Side-Chain Swaps in a Nanobody Designed Against a Nocardia DUF4254 Protein

The target is a DUF4254 domain-containing protein from Nocardia, possibly a single domain of it: MTITTSPELVDARVPRDRVAAETTSDQHSLPDWHQLLAAFRGEIGRLPGDNLVTRWASDFASLHRVRHLNPNRSAEIDCRRRQIVILVDSWTETYVTTTSHGGSSRRSFGAAADLLAAAYVAAEYCLMAAEDASAAPVHAAWERVAELACRWNDLVAENPGRWQPSGVADQDRR

The starting binder is a nanobody of 114 residues: QVQLVETGGGLVQPGGSLRLSCTASGFTVSNRFMTWYRQAPGKQRELVAVISAGDDRTNYTDSVRGRFTISRDNTKNMVYLQMNSLKPEDTAVYYCNVLASDSWGQGTQVTVSS

Backbone model:
């Protein structure tokens, strides 16, 4: 099945003004937690023009769902998730973070996104397994998601200098 | 653009039945966890039913189990809520959504009154 609306032909040779102008700033910044959850829900991260981290977040969620349904494939899936963690971390080192030598610890944006995706998918299945879909264990699972989403936002906030803000860091007046 | 439109609400007597429909556009329902919520006047929105991605398993709150059935039709990109043995406490606006989304449609009013 060839999908003619598929962006397979989003030709890297010819990024045009209208496309580049709308997506350029998004391509260089980390998604916030709302965008990660939207990617886990399948609302964004579906198209080649989308921010790469949102696309990788969508992949994490898909992999965790397949892992849940197919425990005998867990080794294969875990290998693929680790590869995506590396891709996320390489991307963030290129476009977001500077060297972390000044920090007391290293953090992996890929591992943080993967953990949040795992918690999100676990909350989905907790909802399905609960005797009452509105019971306390279901609420607790979604509270875990919220906790990890906050930690993701903390990681993003710790890296404000990477954003190319020729207007943000200096422009409190605007 | 992602949209969900709920229809099929109405006024019904206790013990009656209604079937709610949710039409999705801008995404497909086939591999998503889809939900129904309801909100009675002065109350918080509460989960009613969920259908899982992939294997079409379902779950319900205890107040509706055995009376309500969630289903979907992937060819029409629709989600349904069949409501049987309706009670006055089922009176609410009913909303369809993707699980964990905070983007809500207008909903459809169900009123159960004798």
């Amino acid at each position: 099945m060839t999908i003619t609306t598929s962006p397979e032909l989003v030709d890297a040779r010819v990024p045009r003004d209208r496309v580049a102008a709308e997506t350029t700033s998004d391509q260089h910044s980390l998604p916030d937690w709302h965008q990660l959850l939207a990617a886990f829900r399948g609302e964004i991260g579906r198209l080649p023009g989308d921010n790469l981290v949102t696309r990788w977040a969508s992949d994490f969620a898909s992999l965790h769902r397949v892992r849940h349904l197919n425990p005998n494939r867990s080794a294969e899936i875990d290998c693929r998730r680790r590869q995506i963690v590396i891709l996320v971390d390489s991307w963030t080192e290129t476009y977001v973070t500077t060297t972390s030598h000044g920090g007391s610890s290293r953090r992996s944006f890929g591992a943080a996104a993967d953990l949040l995706a795992a918690a999100y998918v676990a909350a989905e299945y907790c909802l399905m397994a609960a005797e009452d879909a509105s019971a306390a264990p279901v609420h607790a699972a979604w509270e875990r998601v919220a906790e990890l989403a906050c930690r993701w936002n903390d990681l993003v906030a710790e890296n404000p200098g990477r954003w190319q803000p020729s207007g943000v860091a200096d422009q409190d007046r605007r | 653009q992602v949209q969900l439109v709920e229809t099929g609400g109405g006024l019904v007597q206790p013990g009656g039945s209604l079937r709610l429909s949710c039409t999705a556009s801008g995404f497909t329902v086939s591999n998503r966890f889809m939900t129904w919520y309801r909100q009675a006047p002065g109350k918080q929105r509460e989960l009613v039913a969920v259908i899982s991605a992939g294997d079409d398993r379902t779950n319900y709150t205890d107040s509706v189990r055995g009376r309500f059935t969630i289903s979907r039709d992937n060819t029409k990109n629709m989600v349904y809520l069949q409501m049987n043995s309706l009670k006055p406490e089922d009176t609410a606006v009913y909303y369809c959504n993707v699980l964990a989304s905070d983007s809500w449609g207008q909903g459809t009013q169900v009123t159960v009154s004798s």

The site centres on a target helix bearing Tyr120, Glu124, Leu127 and Met128, flanked by Trp142 and the region around Arg41. Numbering is sequential along each chain, not by an antibody scheme. All structures and binding effects described here are computed, not measured. Each design modifies the template, the best design so far. Swapped residues are always the binder's, and the residues they contact are the target's.

1. The first design combines Ser52→Leu and Asn59→Trp in CDR2 with Ser101→His in CDR3. Ser52 rests on Met128, Ser101 on Arg41, and Asn59 hydrogen-bonds to the backbone of Leu127 and Ala130. This binder is predicted to bind far more weakly than the template, and no reliable pose emerges. Crowding or lost hydrogen bonds could be responsible, but no single swap can be blamed.

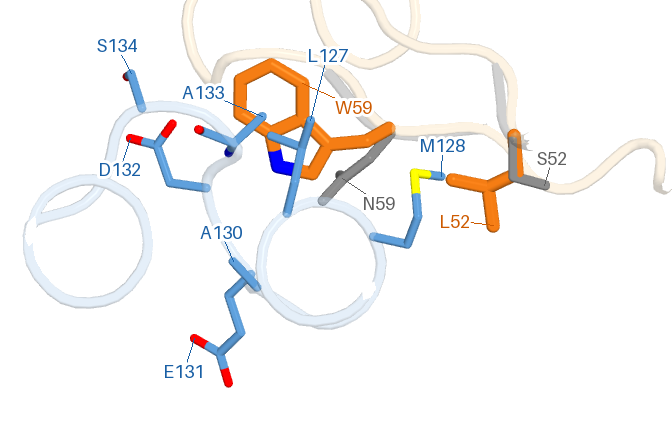
Asn59→Trp and Ser52→Leu near target Leu127, Met128 and Ala130, with old side chains gray, new ones orange and target residues blue. Only one of the repeated predictions is pictured each time, with dashes for its possible hydrogen bonds; some don't hold up in repeat predictions, and the text doesn't count them.

2. Asn59→Gly alone changes the residue that bonds to the target backbone and lies against Ala133. Affinity is estimated to be far lower than the template's. The model finds no convincing placement, plausibly because glycine, like tryptophan, lacks the amide that supplies those bonds.

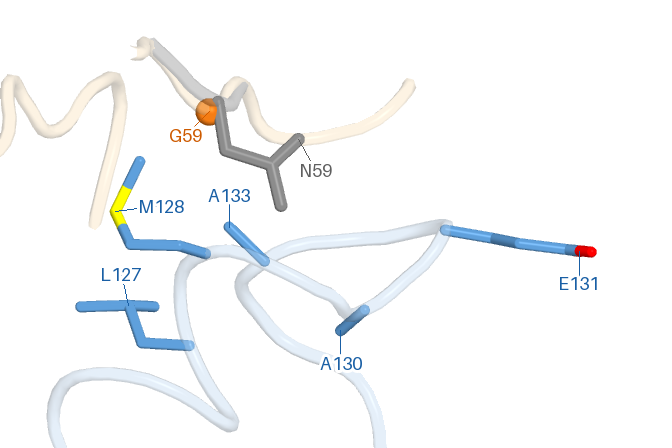
Asn59→Gly beside target Leu127, Ala130 and Ala133.

3. Gly26→Asn in CDR1 accompanies Leu99→Phe and Asp102→Gly in CDR3. Gly26 has no steady partner, Leu99 nestles against Glu124, Leu127 and Trp142, and Asp102 grazes His34. Modelling suggests that the swaps loosen binding. The pose is uncertain; phenylalanine may fit the leucine's space poorly, though its effect is not isolated.

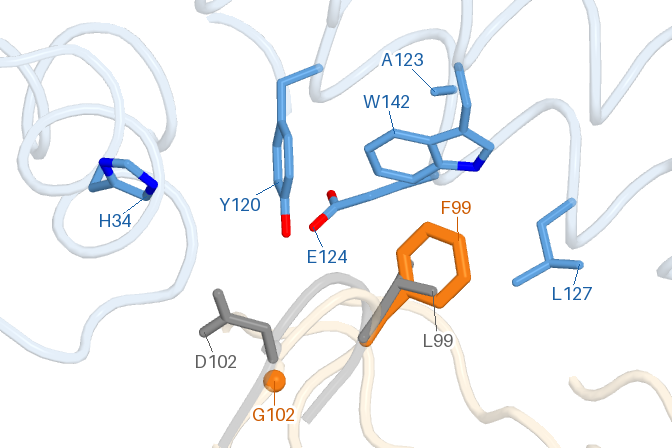
Leu99→Phe and Asp102→Gly with target His34, Glu124, Leu127 and Trp142.

4. Ala100→Trp alters a CDR3 residue that touches Tyr120 and Trp142 and bonds through its backbone to Arg41. The design is predicted to bind more strongly and becomes the template. Trp100 keeps these partners, and its broad ring probably buries more of the aromatic surface. The pose shifts: binder Leu47 reaches target Leu127 and binder Asp55 reaches target Leu69, while binder Leu99 leaves Trp142.

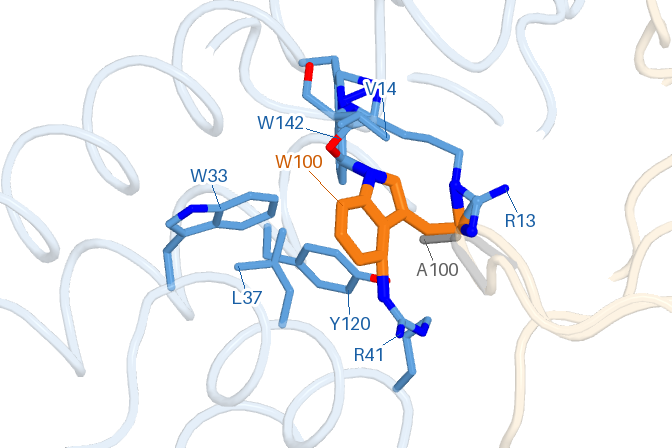
Ala100→Trp near target Arg41, Tyr120 and Trp142.

5. Leu99→Glu places a carboxylate where leucine lies against Glu124 and Leu127. Estimated affinity falls far below the template's. No dependable pose results, probably because the new charge is both partly buried and repelled by Glu124.

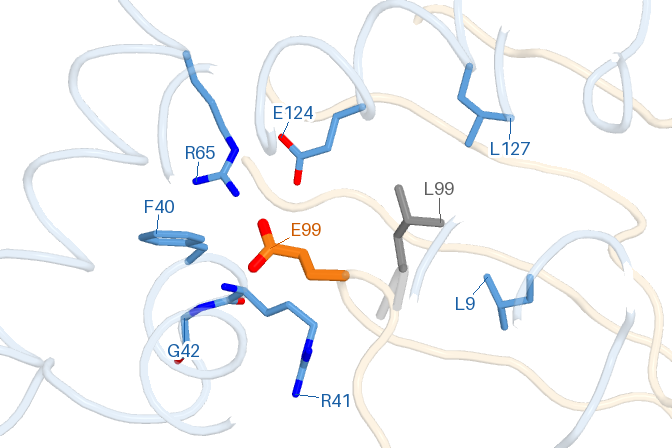
Leu99→Glu with target Arg41, Glu124 and Leu127.

6. Gly26→Tyr adds a ring at a CDR1 position without steady target contact. The modelled complex suggests tighter binding, and the swap joins the template. Tyr26 also has no steady partner, so any benefit is presumably indirect. In the shifted pose, binder Leu99 regains a backbone hydrogen bond to Tyr120 seen at the start, while binder Asp55 leaves Leu69.

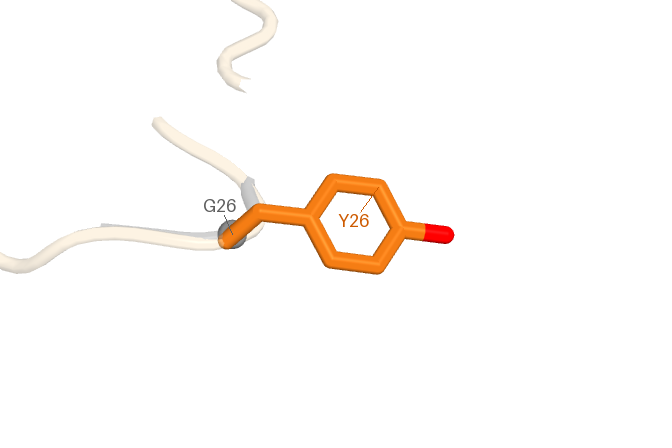
Gly26→Tyr, with no target residue near enough to draw.

7. Ser52→Thr adds a methyl group to the CDR2 residue resting on Met128. This binder is expected to bind far more weakly than the template. Its placement is unresolved. Together with the leucine of design 1, this suggests little room for a larger, branched side chain.

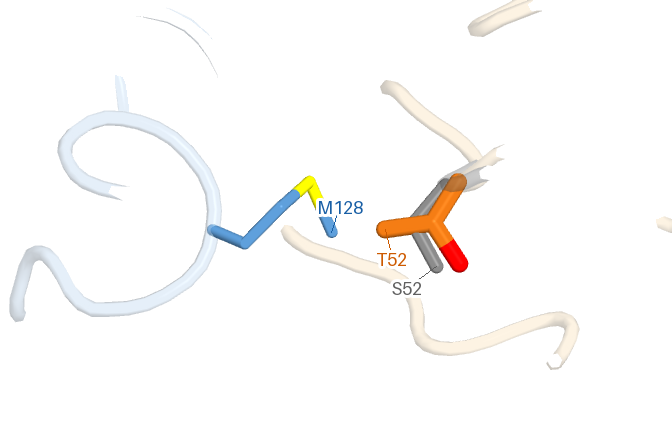
Ser52→Thr beside target Met128.

8. Phe33→Val changes the CDR1 residue that covers Glu124, Tyr125 and Met128. Affinity is estimated to be much lower than the template's. Valine only brushes Glu124, apparently too short to span the helix surface. The pose moves, and hydrogen bonds from binder Leu99 to Tyr120 and binder Ser101 to Glu43 disappear.

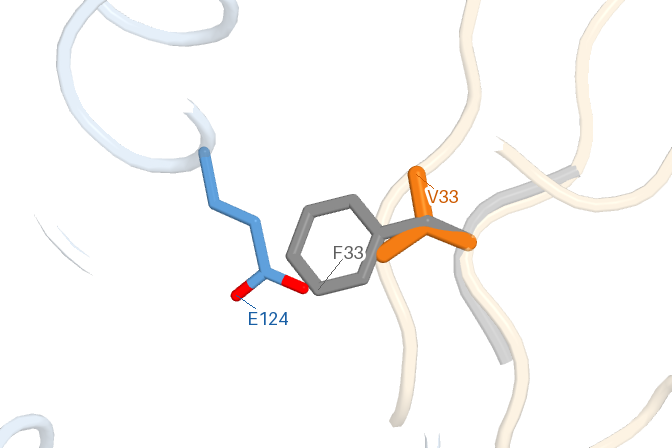
Phe33→Val beside target Glu124.

9. Ser101→Gln lengthens a residue that lies against Arg41 and hydrogen-bonds to Glu43. The model suggests looser binding than the template's. Glutamine keeps the Glu43 bond but loses the Arg41 contact as the pose shifts, so a compact polar group may serve both partners better.

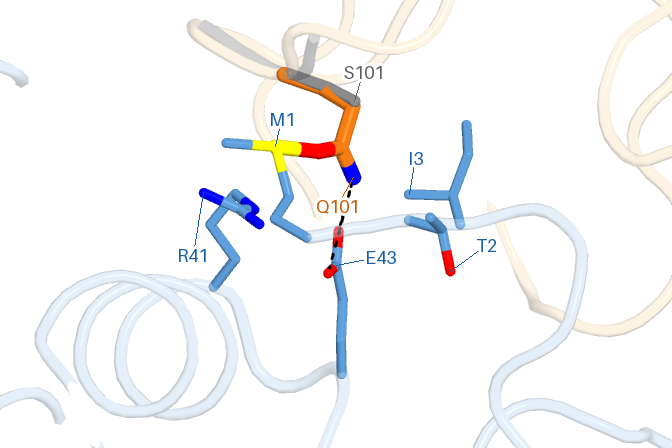
Ser101→Gln near target Arg41 and Glu43.

10. Leu99→Arg puts a positive charge at the position touching Glu124 and Leu127. Predicted binding is far weaker than the template's, with no trustworthy pose. Since neither charge is tolerated, the position probably needs nonpolar packing more than a salt bridge to Glu124.

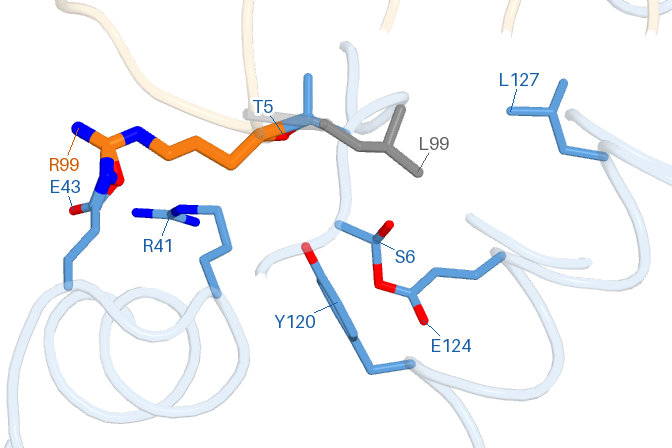
Leu99→Arg with target Tyr120, Glu124 and Leu127.

11. Phe33→Tyr, Arg57→Leu and Trp100→Tyr come together. Phe33 covers Glu124, Tyr125 and Met128; Arg57, in CDR2, skims Met128; and Trp100 contacts Tyr120, Ala123, Glu124 and Trp142. Estimated affinity is close to that of the template, which is retained. Tyr33 loses Tyr125, Leu57 still skims Met128, and Tyr100 trades Glu124 packing for a hydrogen bond to the Ala123 backbone. Keeping both rings probably preserves most packing, although opposing effects could cancel.

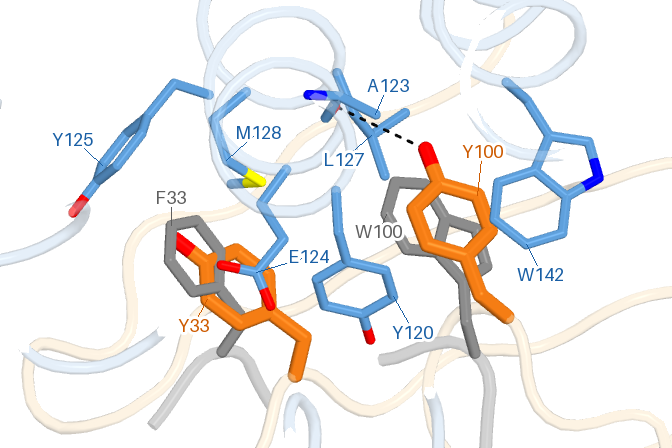
Trp100→Tyr and Phe33→Tyr near target Tyr120, Ala123, Glu124, Met128 and Trp142.

12. Arg32→Lys alters a CDR1 residue that hydrogen-bonds to the backbone of Arg41 and Gly42, close to the like-charged Arg46. Modelled binding is essentially unchanged, and the template stays. Lysine merely rests on Gly42, so reduced repulsion may offset the lost bonds.

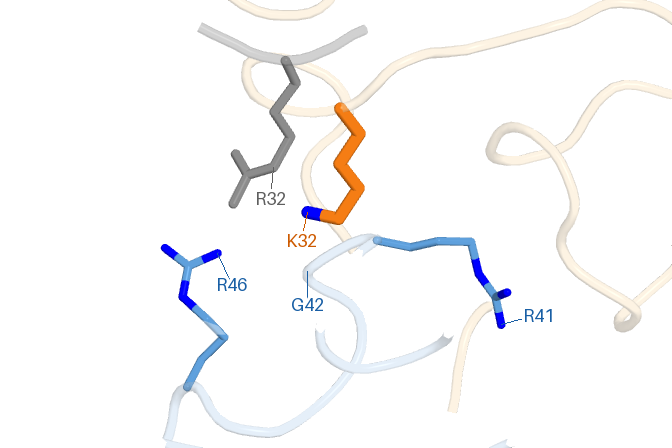
Arg32→Lys near target Arg41, Gly42 and Arg46.

13. Arg57→Lys keeps the charge of a residue in marginal contact with Met128. This design is predicted to bind more strongly and becomes the template. Lysine's contact is equally marginal and does not explain the gain, though nearby binder Asp55 returns to Leu69.

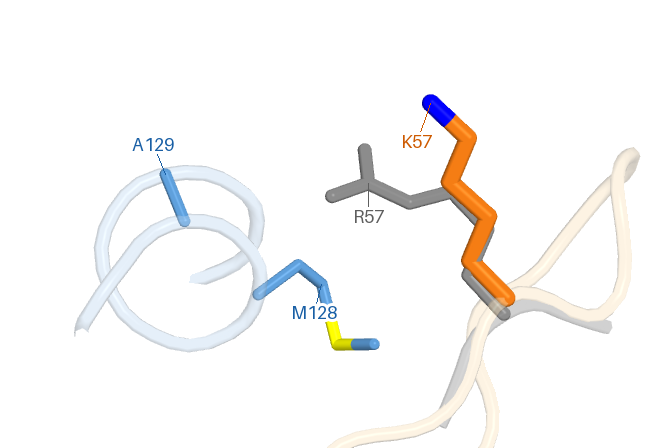
Arg57→Lys beside target Met128 and Ala129.

14. Phe33→Glu exchanges the ring over Glu124, Tyr125 and Met128 for an acid. Affinity is estimated to be far below the template's, and no credible pose is found. Glutamate, like valine, lacks a flat packing face, and it probably also repels Glu124.

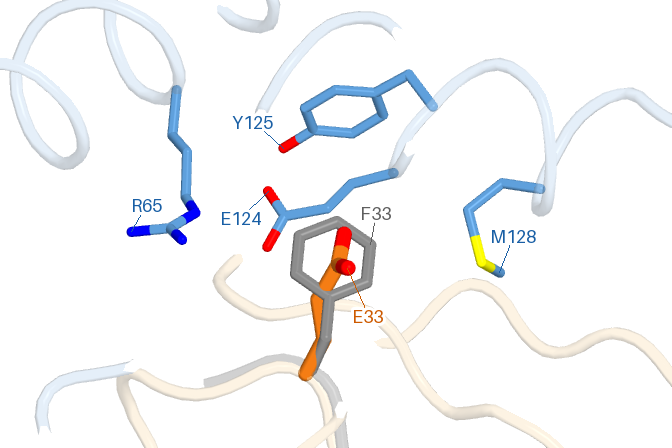
Phe33→Glu with target Arg65, Glu124, Tyr125 and Met128.

15. Asn31→Thr and Arg32→Gly in CDR1 join Val50→Leu in CDR2. Asn31 has no steady partner, Arg32 bonds to the Arg41 backbone near Arg46, and Val50 touches Leu127 and Met128. The modelled complex suggests tighter binding, and all three swaps are kept. Thr31 grazes Arg46 and Arg65, Gly32 has no steady contact, and Leu50 keeps valine's partners. In the shifted pose, binder Asn59 adds a bond to the Met128 backbone, while binder Tyr60 and Asp62 leave Ala133 and Asp132, respectively. Fuller packing and relief of both like-charge pairings may contribute, but the swaps cannot be separated.

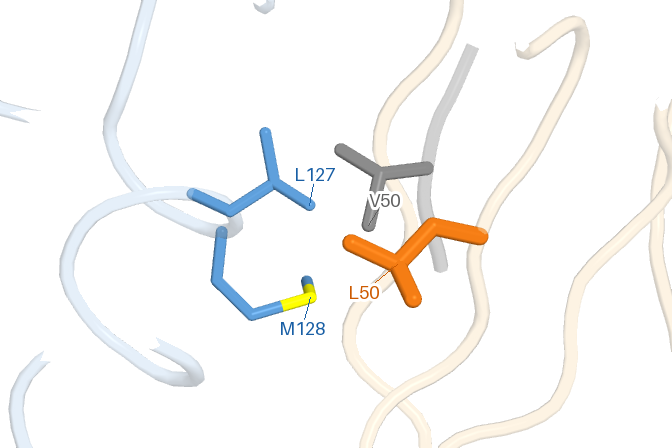
Val50→Leu against target Leu127 and Met128.

Design 15 is the best overall, with a confidently modelled interface and far stronger predicted binding than the start. It carries Gly26→Tyr, Asn31→Thr, Arg32→Gly, Val50→Leu, Arg57→Lys and Ala100→Trp: QVQLVETGGGLVQPGGSLRLSCTASYFTVSTGFMTWYRQAPGKQRELVALISAGDDKTNYTDSVRGRFTISRDNTKNMVYLQMNSLKPEDTAVYYCNVLWSDSWGQGTQVTVSS

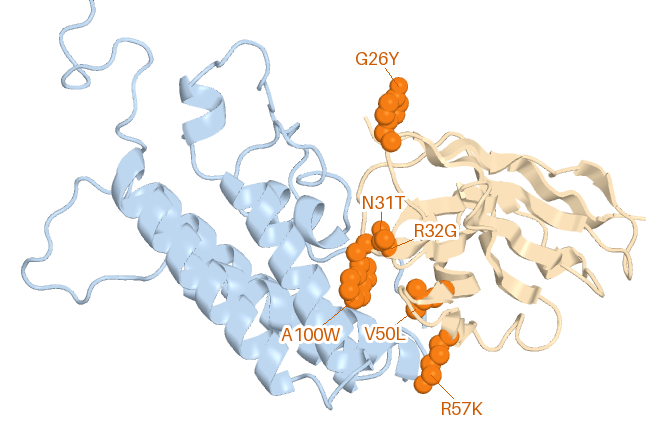
The final complex, with the target pale blue, the binder pale orange and changed side chains as orange spheres.

The predictions favor a binder that covers the target helix from Tyr120 to Met128 with nonpolar side chains: an aromatic ring at 33 over Glu124, Tyr125 and Met128, a large aromatic at 100 against Tyr120 and Trp142, leucine at 99 against Leu127, and an aliphatic residue at 50. Around this core they favor Asn59 for bonding to the target backbone, and small serines at 52, beside Met128, and 101, beside Glu43. Tyr26 and Lys57 are preferred for reasons their own contacts leave unclear, and position 32 need not be charged. The changes to avoid are either charge at 99, a small or acidic residue at 33, loss of the amide at 59, and added bulk at 52 or 101.